A nanobody against a Streptomyces RusA family endonuclease

The starting design was a 115-residue nanobody that sat with all three CDR loops against a set of strands and adjoining loops on its target, a RusA family crossover junction endodeoxyribonuclease from Streptomyces. All structures and binding outcomes described here were computed, and none was measured in an experiment.

Target sequence: MGTSIDIQRLITDGGYRPCPSCPAVLRPTTTRCPHCRTTLPVASADATPQKKTTRPRLATVTEAALGSLQNLPERRLTFTVIGTPVTQGSVEVPAPGVVKYSRELREWRRQINAAAQKVCGTDWEPANCPLVMSAVFTLPRPKSAPKTRAVHAATKPDIDKLIRAVQDALSPADKKAFRVYTEDSRIVGYDIGPHKTYPTPLGTHDWALPEPGVTIAVTPAPSAALRQDIA

Starting nanobody: QVQLQESGGGLVQPGGSLRLSCAASGSILRYPKFGWYRQPPGKQREWVATIFNVDYTDYADSVKGRFAISRDNAKNTVYLQMNDLKPEDTAVYYCNARDFGEKSWGQGTQVTVSS

Here is the predicted structure of the unmutated complex.
Amino acid sequence: MGTSIDIQRLITDGGYRPCPSCPAVLRPTTTRCPHCRTTLPVASADATPQKKTTRPRLATVTEAALGSLQNLPERRLTFTVIGTPVTQGSVEVPAPGVVKYSRELREWRRQINAAAQKVCGTDWEPANCPLVMSAVFTLPRPKSAPKTRAVHAATKPDIDKLIRAVQDALSPADKKAFRVYTEDSRIVGYDIGPHKTYPTPLGTHDWALPEPGVTIAVTPAPSAALRQDIA
Amino acid sequence: QVQLQESGGGLVQPGGSLRLSCAASGSILRYPKFGWYRQPPGKQREWVATIFNVDYTDYADSVKGRFAISRDNAKNTVYLQMNDLKPEDTAVYYCNARDFGEKSWGQGTQVTVSS
Repeated sequence: MGTSIDIQRLITDGGYRPCPSCPAVLRPTTTRCPHCRTTLPVASADATPQKKTTRPRLATVTEAALGSLQNLPERRLTFTVIGTPVTQGSVEVPAPGVVKYSRELREWRRQINAAAQKVCGTDWEPANCPLVMSAVFTLPRPKSAPKTRAVHAATKPDIDKLIRAVQDALSPADKKAFRVYTEDSRIVGYDIGPHKTYPTPLGTHDWALPEPGVTIAVTPAPSAALRQDIA
Repeated sequence: QVQLQESGGGLVQPGGSLRLSCAASGSILRYPKFGWYRQPPGKQREWVATIFNVDYTDYADSVKGRFAISRDNAKNTVYLQMNDLKPEDTAVYYCNARDFGEKSWGQGTQVTVSS
């Protein structure tokens, strides 16, 4: 693997040590693994404050950057947004050669961002670590859908475009705007969902809402474990 | 998991009011939604009301206009204000906290509306 070369150099040249419980490679002054939460012995009074040689930018990004997620129970941010979900890529063409995001998409992103900020508060430090996202979208039930039985929301809009709008809303391009995480590339995977459903009572998912909306969760990714579990 | 304890139940005449409380052992902001459910005598538990962590509320048709769910984040408590109580509202009332893949239930509080 290409990453094994970088890890070995951090250990041999940078004074890093492997976590005993996961494949993370940690600075010598780290006392708790940011990936698996294992408590580590730290070099005691002889720990060097010479951080310039023991803090490569890569290790700082992967180890220390939970931000305000670390202060939440279970390090989990979960919230619900009510409103009709809009796909990423909804655009208007007001003139030849001019394309912009639609008013509906811009407003939907603002609603998502505001709902997150209401739960996070104004002093939120964005997460800059690997993250996992969950999302269950409740879409308007089309008039053509059966009235008396549940059916899957197996029509437009596309699920990948729905989740993309959520991810962008929580790390907007405007750097002065509220953000849950520093950039959406921190999302390394999904846990629950993304799923599409119609509203209760005839939805197809336990997290279906009684009207259109989305429930979203963000958590730190699990530590990259040793491959003891590949059998 | 959060521990939940309901209180505020009791005996009340038809037309009366009660306010139920659901005290949580930790922050209620952690959970995207809380609900009240009730189990009438001899019946299955049924949904009554839900509040989301963005102040959206929803109610069963049988209680709309009479019941109001609310929350106080500073006290980590969810409330159910019950007005214009009817004999059919007699039940054990439970609060419930939900997150993805997680449910926590309180022990329940008895509400009896004597006809």

Numbering runs sequentially along each chain, without an antibody scheme. In CDR3, Phe100 lay in a largely hydrophobic pocket that included the target's Val136, Ile192, Trp207 and Ala217, while Arg98 and Asp99 formed salt bridges to target Asp206 and Arg76, respectively. CDR1 rested Pro32 and Lys33 on the same tryptophan. CDR2 followed the target strand from Thr78 to Ile82 and reached the loop from Leu209 to Glu211. Each trial was made from, and compared with, the best design so far, called the parent sequence.

In trial 1, D99T lowered predicted binding. The binder's Asp99 had paired with target Arg76 and hydrogen-bonded to target Thr78. Threonine keeps a hydrogen-bonding group but has no charge, so the missing salt bridge was a likely cause, although the variant could not be placed reliably on the target.

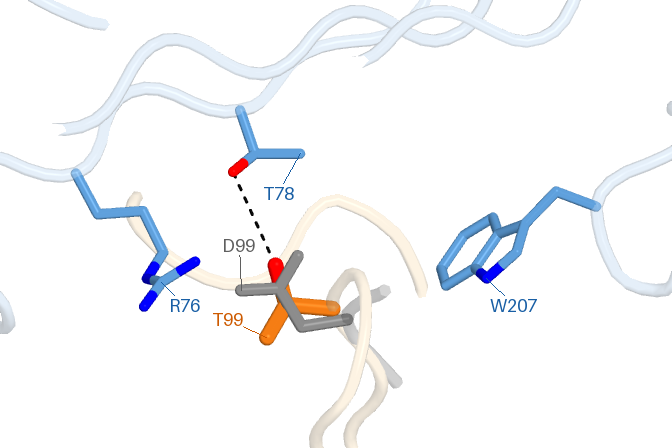
D99T beside target Arg76, Thr78 and Trp207, with the old side chain in gray, the new one in orange and target residues in blue. Here and below, any dashes link polar atoms that lie close in one sampled model; the text follows the consensus of the predictions, so the two can differ.

Swapping in F100Y in trial 2 left the nanobody a much weaker predicted binder, with no dependable binding mode. The mutation added only a hydroxyl to the ring in the pocket. I would infer that there was little room for it, or no partner to repay the cost of burying a polar group.

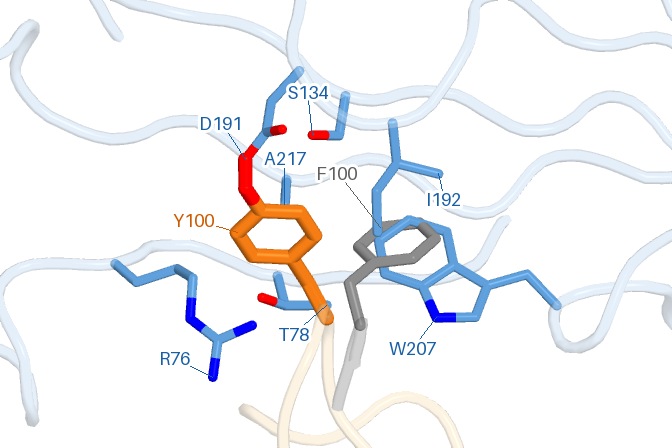
F100Y among target Ser134, Ile192, Trp207 and Ala217.

For N53Y, in trial 3, the predicted outcome was a loss of affinity. The binder's Asn53 had hydrogen-bonded to the backbone of target Thr78 and leaned on Phe79 beside it. A tyrosine was probably too long to sit so close to the strand, but its placement was too uncertain to tell.

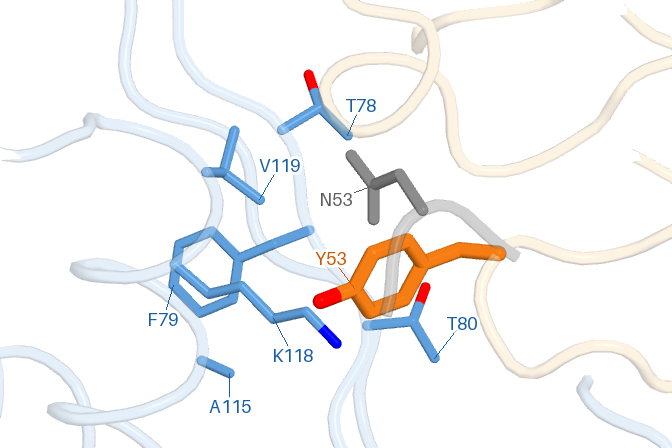
N53Y near target Thr78, Phe79 and Thr80.

In trial 4, R98G sharply lowered predicted binding and left no convincing complex. Glycine could supply neither the arginine's salt bridge to target Asp206 nor its packing against target Trp207, and it may also have loosened CDR3.

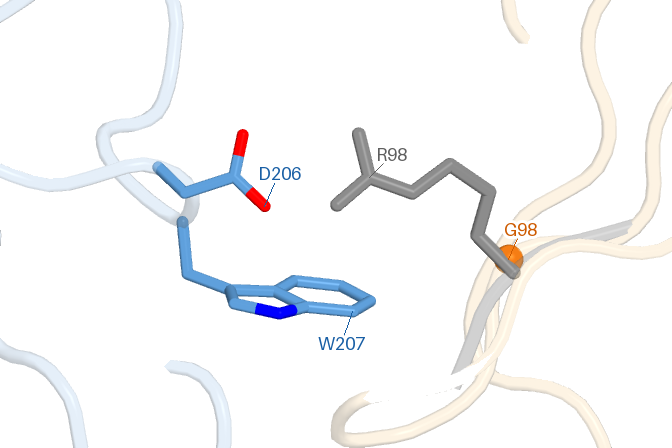
R98G laid onto the parent's pose, with target Asp206 and Trp207.

Introducing D99I in trial 5 made the nanobody a far weaker binder in the prediction, again without a trustworthy pose. Isoleucine gives up hydrogen bonding as well as charge, which could explain why it fared worse than threonine opposite target Arg76 and Thr78. The starting design remained the parent sequence.

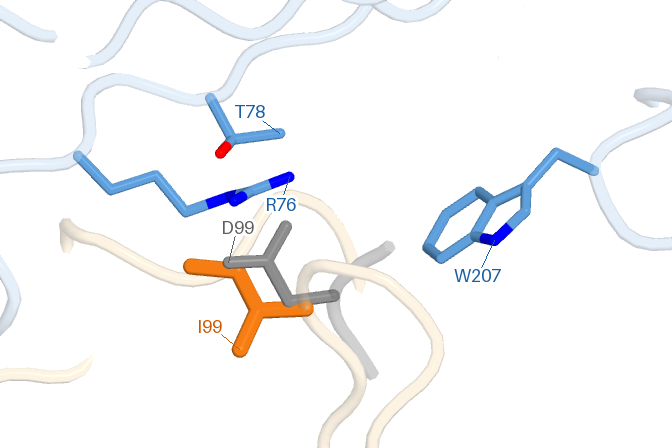
D99I superimposed on the parent's pose, with target Arg76, Thr78 and Trp207.

For G101Y, in trial 6, the predicted outcome was a gain of affinity. The glycine had only grazed target Ile192, whereas the tyrosine packed against target Arg76, Asp191 and Ile192 and hydrogen-bonded to Ser134 and Asp191. A ring with a polar tip appeared well matched to this mixed surface at the pocket's rim. Elsewhere, binder Asn53 gained a hydrogen bond to the backbone of target Thr80, and binder Asp99 lost its bond to target Thr78. G101Y was carried forward.

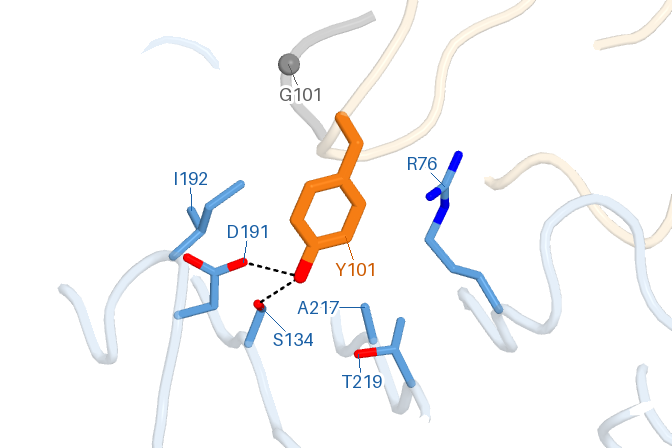
G101Y with target Arg76, Ser134, Asp191 and Ile192.

In trial 7, P32W/K33V/Y101W greatly reduced predicted binding, and no reliable pose emerged. The mutations put a bulky ring where proline had fitted against target Thr78, Trp207 and Thr215, shortened the side chain lying on Trp207, and removed the tyrosine's hydroxyl. Any of these could have hurt, and their effects could not be separated.

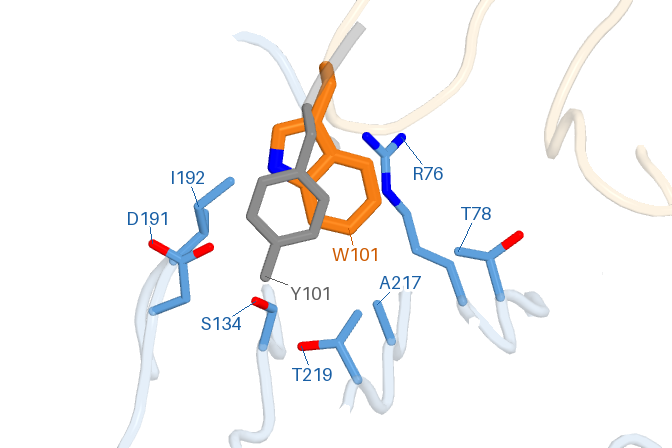
Y101W with target Arg76, Ser134, Asp191 and Ile192.

Swapping in L29K/P32L/F52L in trial 8 gave a weaker predicted binder. Binder position 29 hardly reached target Val119 before or after, and Leu32 kept the proline's partners while adding target Phe79. Leu52, however, only brushed target Leu209 and Pro210, where phenylalanine had packed against both and against Thr80. Binder Asp58 also slipped off Pro210. Thinner packing on this loop seemed the likeliest cause, though no mutation was tested alone.

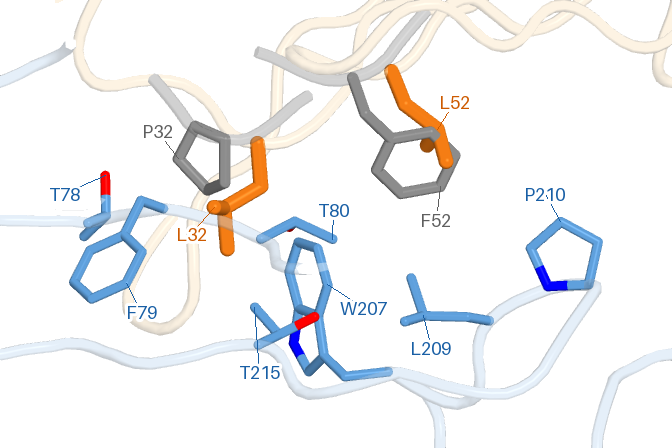
P32L and F52L with target Thr78, Phe79, Thr80, Trp207, Leu209 and Pro210.

For Y31F, in trial 9, the prediction was essentially no change in affinity. Neither ring made a lasting contact with the target, so the hydroxyl presumably mattered little. The mutation was not kept.

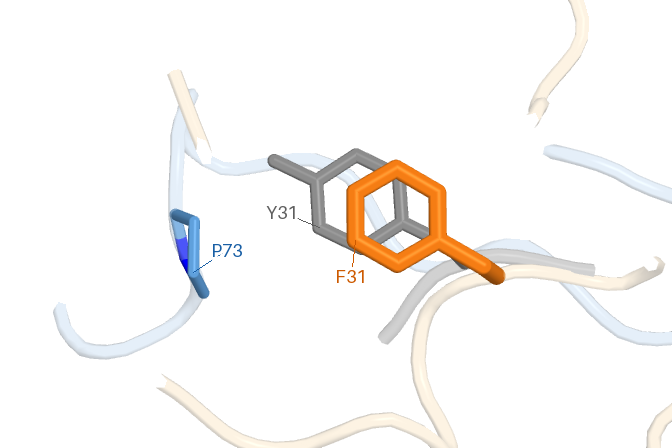
Y31F shown with target Pro73.

In trial 10, N53D held predicted binding about steady. Asparagine had bonded to the backbone of target Thr78 and Thr80 and touched Phe79, while aspartate bonded to both the backbone and side chain of Thr80. With small shifts elsewhere, this looked like an even trade between two short polar residues. The parent sequence kept Asn53.

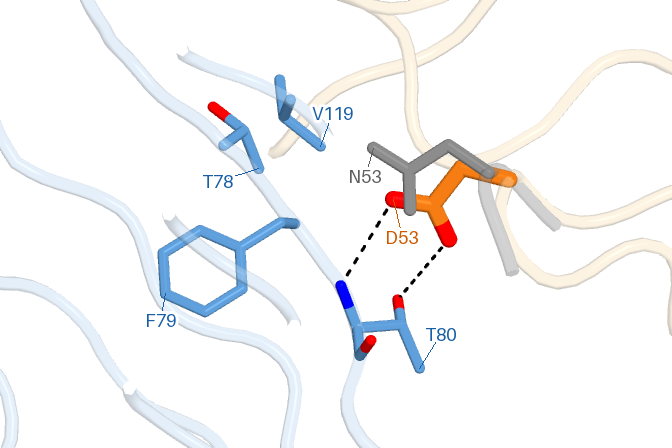
N53D beside target Thr78, Phe79 and Thr80.

Introducing F100V in trial 11 left a far weaker predicted binder that could not be positioned with confidence. The phenylalanine had spanned the target's pocket from Val136 and Ile192 to Trp207 and Ala217. Valine is hydrophobic too, but was probably too short to fill that space.

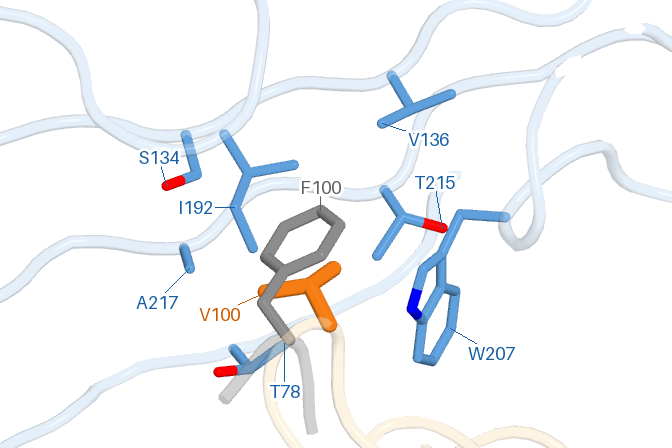
F100V among target Val136, Ile192, Trp207, Thr215 and Ala217.

For R30I/D55W/D99R, in trial 12, the predicted outcome was a large loss of affinity, with the binding mode unresolved. The mutations replaced an arginine resting on target Pro73 and removed the acids paired with target Lys118 and Arg76. In the parent's pose, binder Arg99 would also have faced a like charge in Arg76. That fitted the earlier losses at position 99, but the other mutations may have contributed.

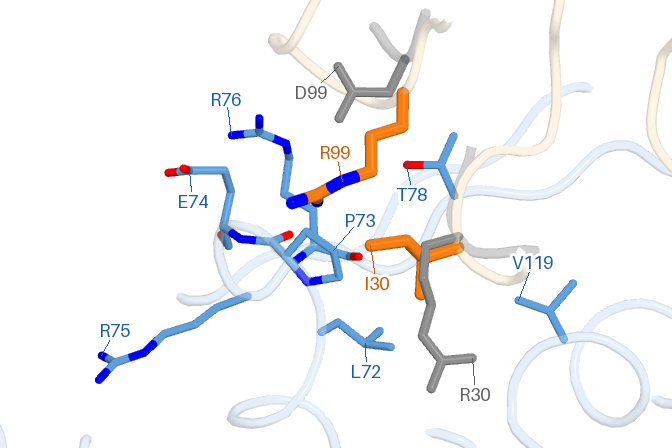
R30I and D99R laid onto the parent's pose, with target Pro73, Glu74, Arg76 and Thr78.

In trial 13, K33R/D58Y/R98S raised predicted binding. Binder Ser98 gave up the salt bridge to target Asp206 and most of the contact with Trp207. Binder Arg33, however, stayed on Trp207 as the lysine had, and added both a salt bridge to Asp206 and a hydrogen bond to its backbone. In effect CDR1 took over a job from CDR3, which may be why losing Arg98 was tolerated here and not in trial 4. Meanwhile binder Tyr58 kept the aspartate's contact with target Pro210 and extended to Glu211, packing against it and hydrogen-bonding to it. The gain belonged to the set, and all three joined G101Y in the parent sequence.

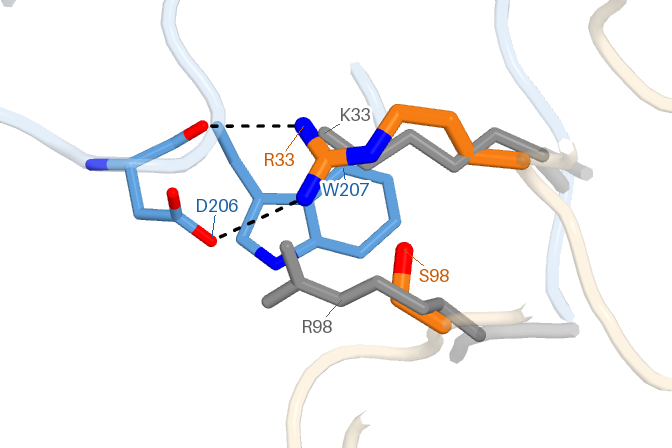
K33R and R98S with target Asp206 and Trp207.

Swapping in S98F in trial 14 made the nanobody a weaker predicted binder. The ring packed against target Trp207, which serine had scarcely reached, but binder Arg33 lost its salt bridge to target Asp206, and several CDR2 contacts shifted. The larger residue may have crowded the arginine, costing more than the added packing returned.

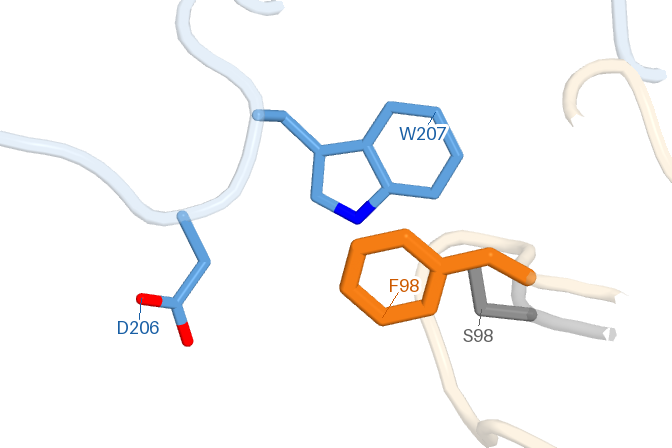
S98F beside target Asp206 and Trp207.

For F52Y, in trial 15, the computed outcome was a gain of affinity. Tyrosine retained the contacts with target Thr80 and Leu209 and added Pro210. Binder Arg30 gained a salt bridge to target Glu74 and binder Ser98 settled against Trp207, while binder Asn53 exchanged its bond to the Thr78 backbone for packing on Thr80, which binder Val54 left. The new hydroxyl showed no hydrogen bond to the target, and similar shifts had accompanied the loss in trial 14, so the contacts did not fully explain the gain. F52Y was carried forward.

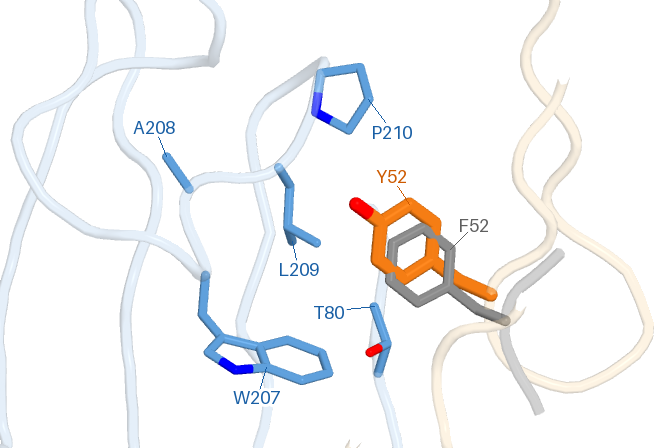
F52Y with target Thr80, Leu209 and Pro210.

In trial 16, R33K/D99T/F100L lowered predicted binding. Binder Lys33 still lay on target Trp207 but no longer bonded to Asp206. Binder Thr99 kept a backbone hydrogen bond to Trp207 but had no salt bridge to target Arg76, and Leu100 occupied the pocket without reaching target Val136 or Ala217. A salt bridge from binder Lys103 to Asp206 also disappeared. Each mutation gave something up, so none could be singled out.

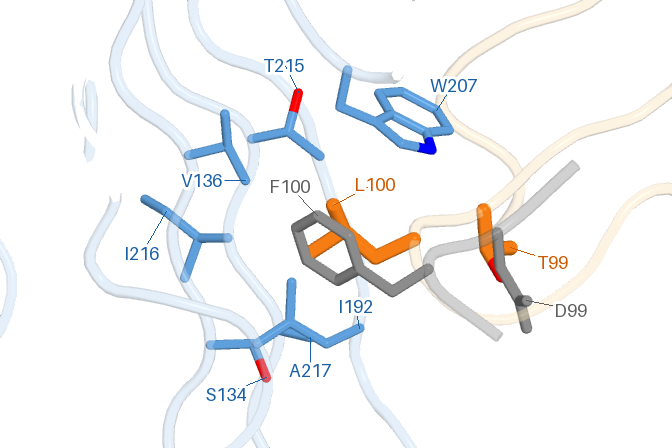
F100L and D99T with target Val136, Ile192, Trp207 and Ala217.

Introducing Y58I in trial 17 produced a weaker predicted binder. Isoleucine kept contact with target Pro210 but lost the packing and hydrogen bond to Glu211, suggesting that the tyrosine's reach and hydroxyl were useful there. Binder Tyr56 picked up some contact with Glu211, while binder Arg30 lost its salt bridge to target Glu74. The parent sequence kept Tyr58.

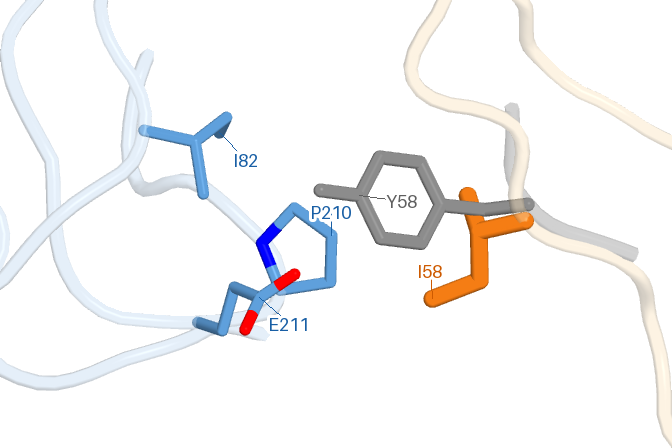
Y58I with target Ile82, Pro210 and Glu211.

The best design overall was the one from trial 15, carrying K33R/F52Y/D58Y/R98S/G101Y. It was predicted to bind far better than the starting nanobody, and its interface was modelled with confidence.

Final nanobody: QVQLQESGGGLVQPGGSLRLSCAASGSILRYPRFGWYRQPPGKQREWVATIYNVDYTYYADSVKGRFAISRDNAKNTVYLQMNDLKPEDTAVYYCNASDFYEKSWGQGTQVTVSS

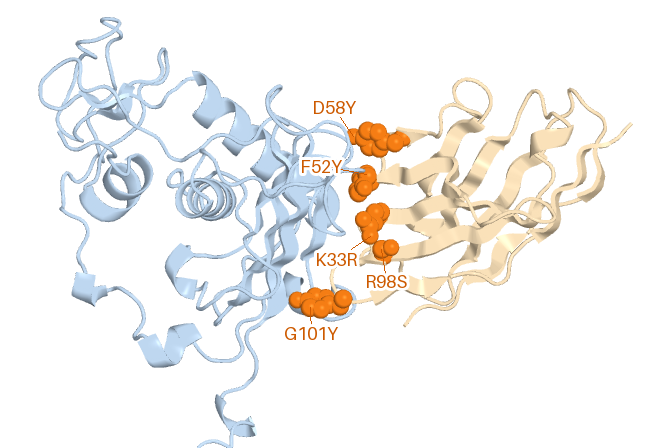
The final complex, with the target in pale blue, the binder in pale orange and side chains that differ from the start as orange spheres.

Taken together, the predictions favored a binder anchored by phenylalanine at position 100, in the pocket lined by target Val136, Ile192, Trp207 and Ala217. On either side, they favored aspartate at 99 to pair with target Arg76, and tyrosine at 101 to cover the rim and bond to target Asp191. The target's Asp206 and Trp207 appeared to want an arginine, supplied in the best design from binder position 33 with a small serine at 98. Along the target loop from Leu209 to Glu211, tyrosines at binder positions 52 and 58 did best, while position 53 suited a short polar residue able to bond to the strand backbone. Binder Arg30 and Asp55 added salt bridges to target Glu74 and Lys118, although neither was tested alone.

The predictions argued against adding a hydroxyl at binder position 100 or shrinking its ring, removing the acid at 99, and leaving target Asp206 without an arginine partner. They also disfavored a bulky ring at 53, a ring at 98 once Arg33 was present, and an aliphatic replacement for the ring at 58 or, less certainly, at 52.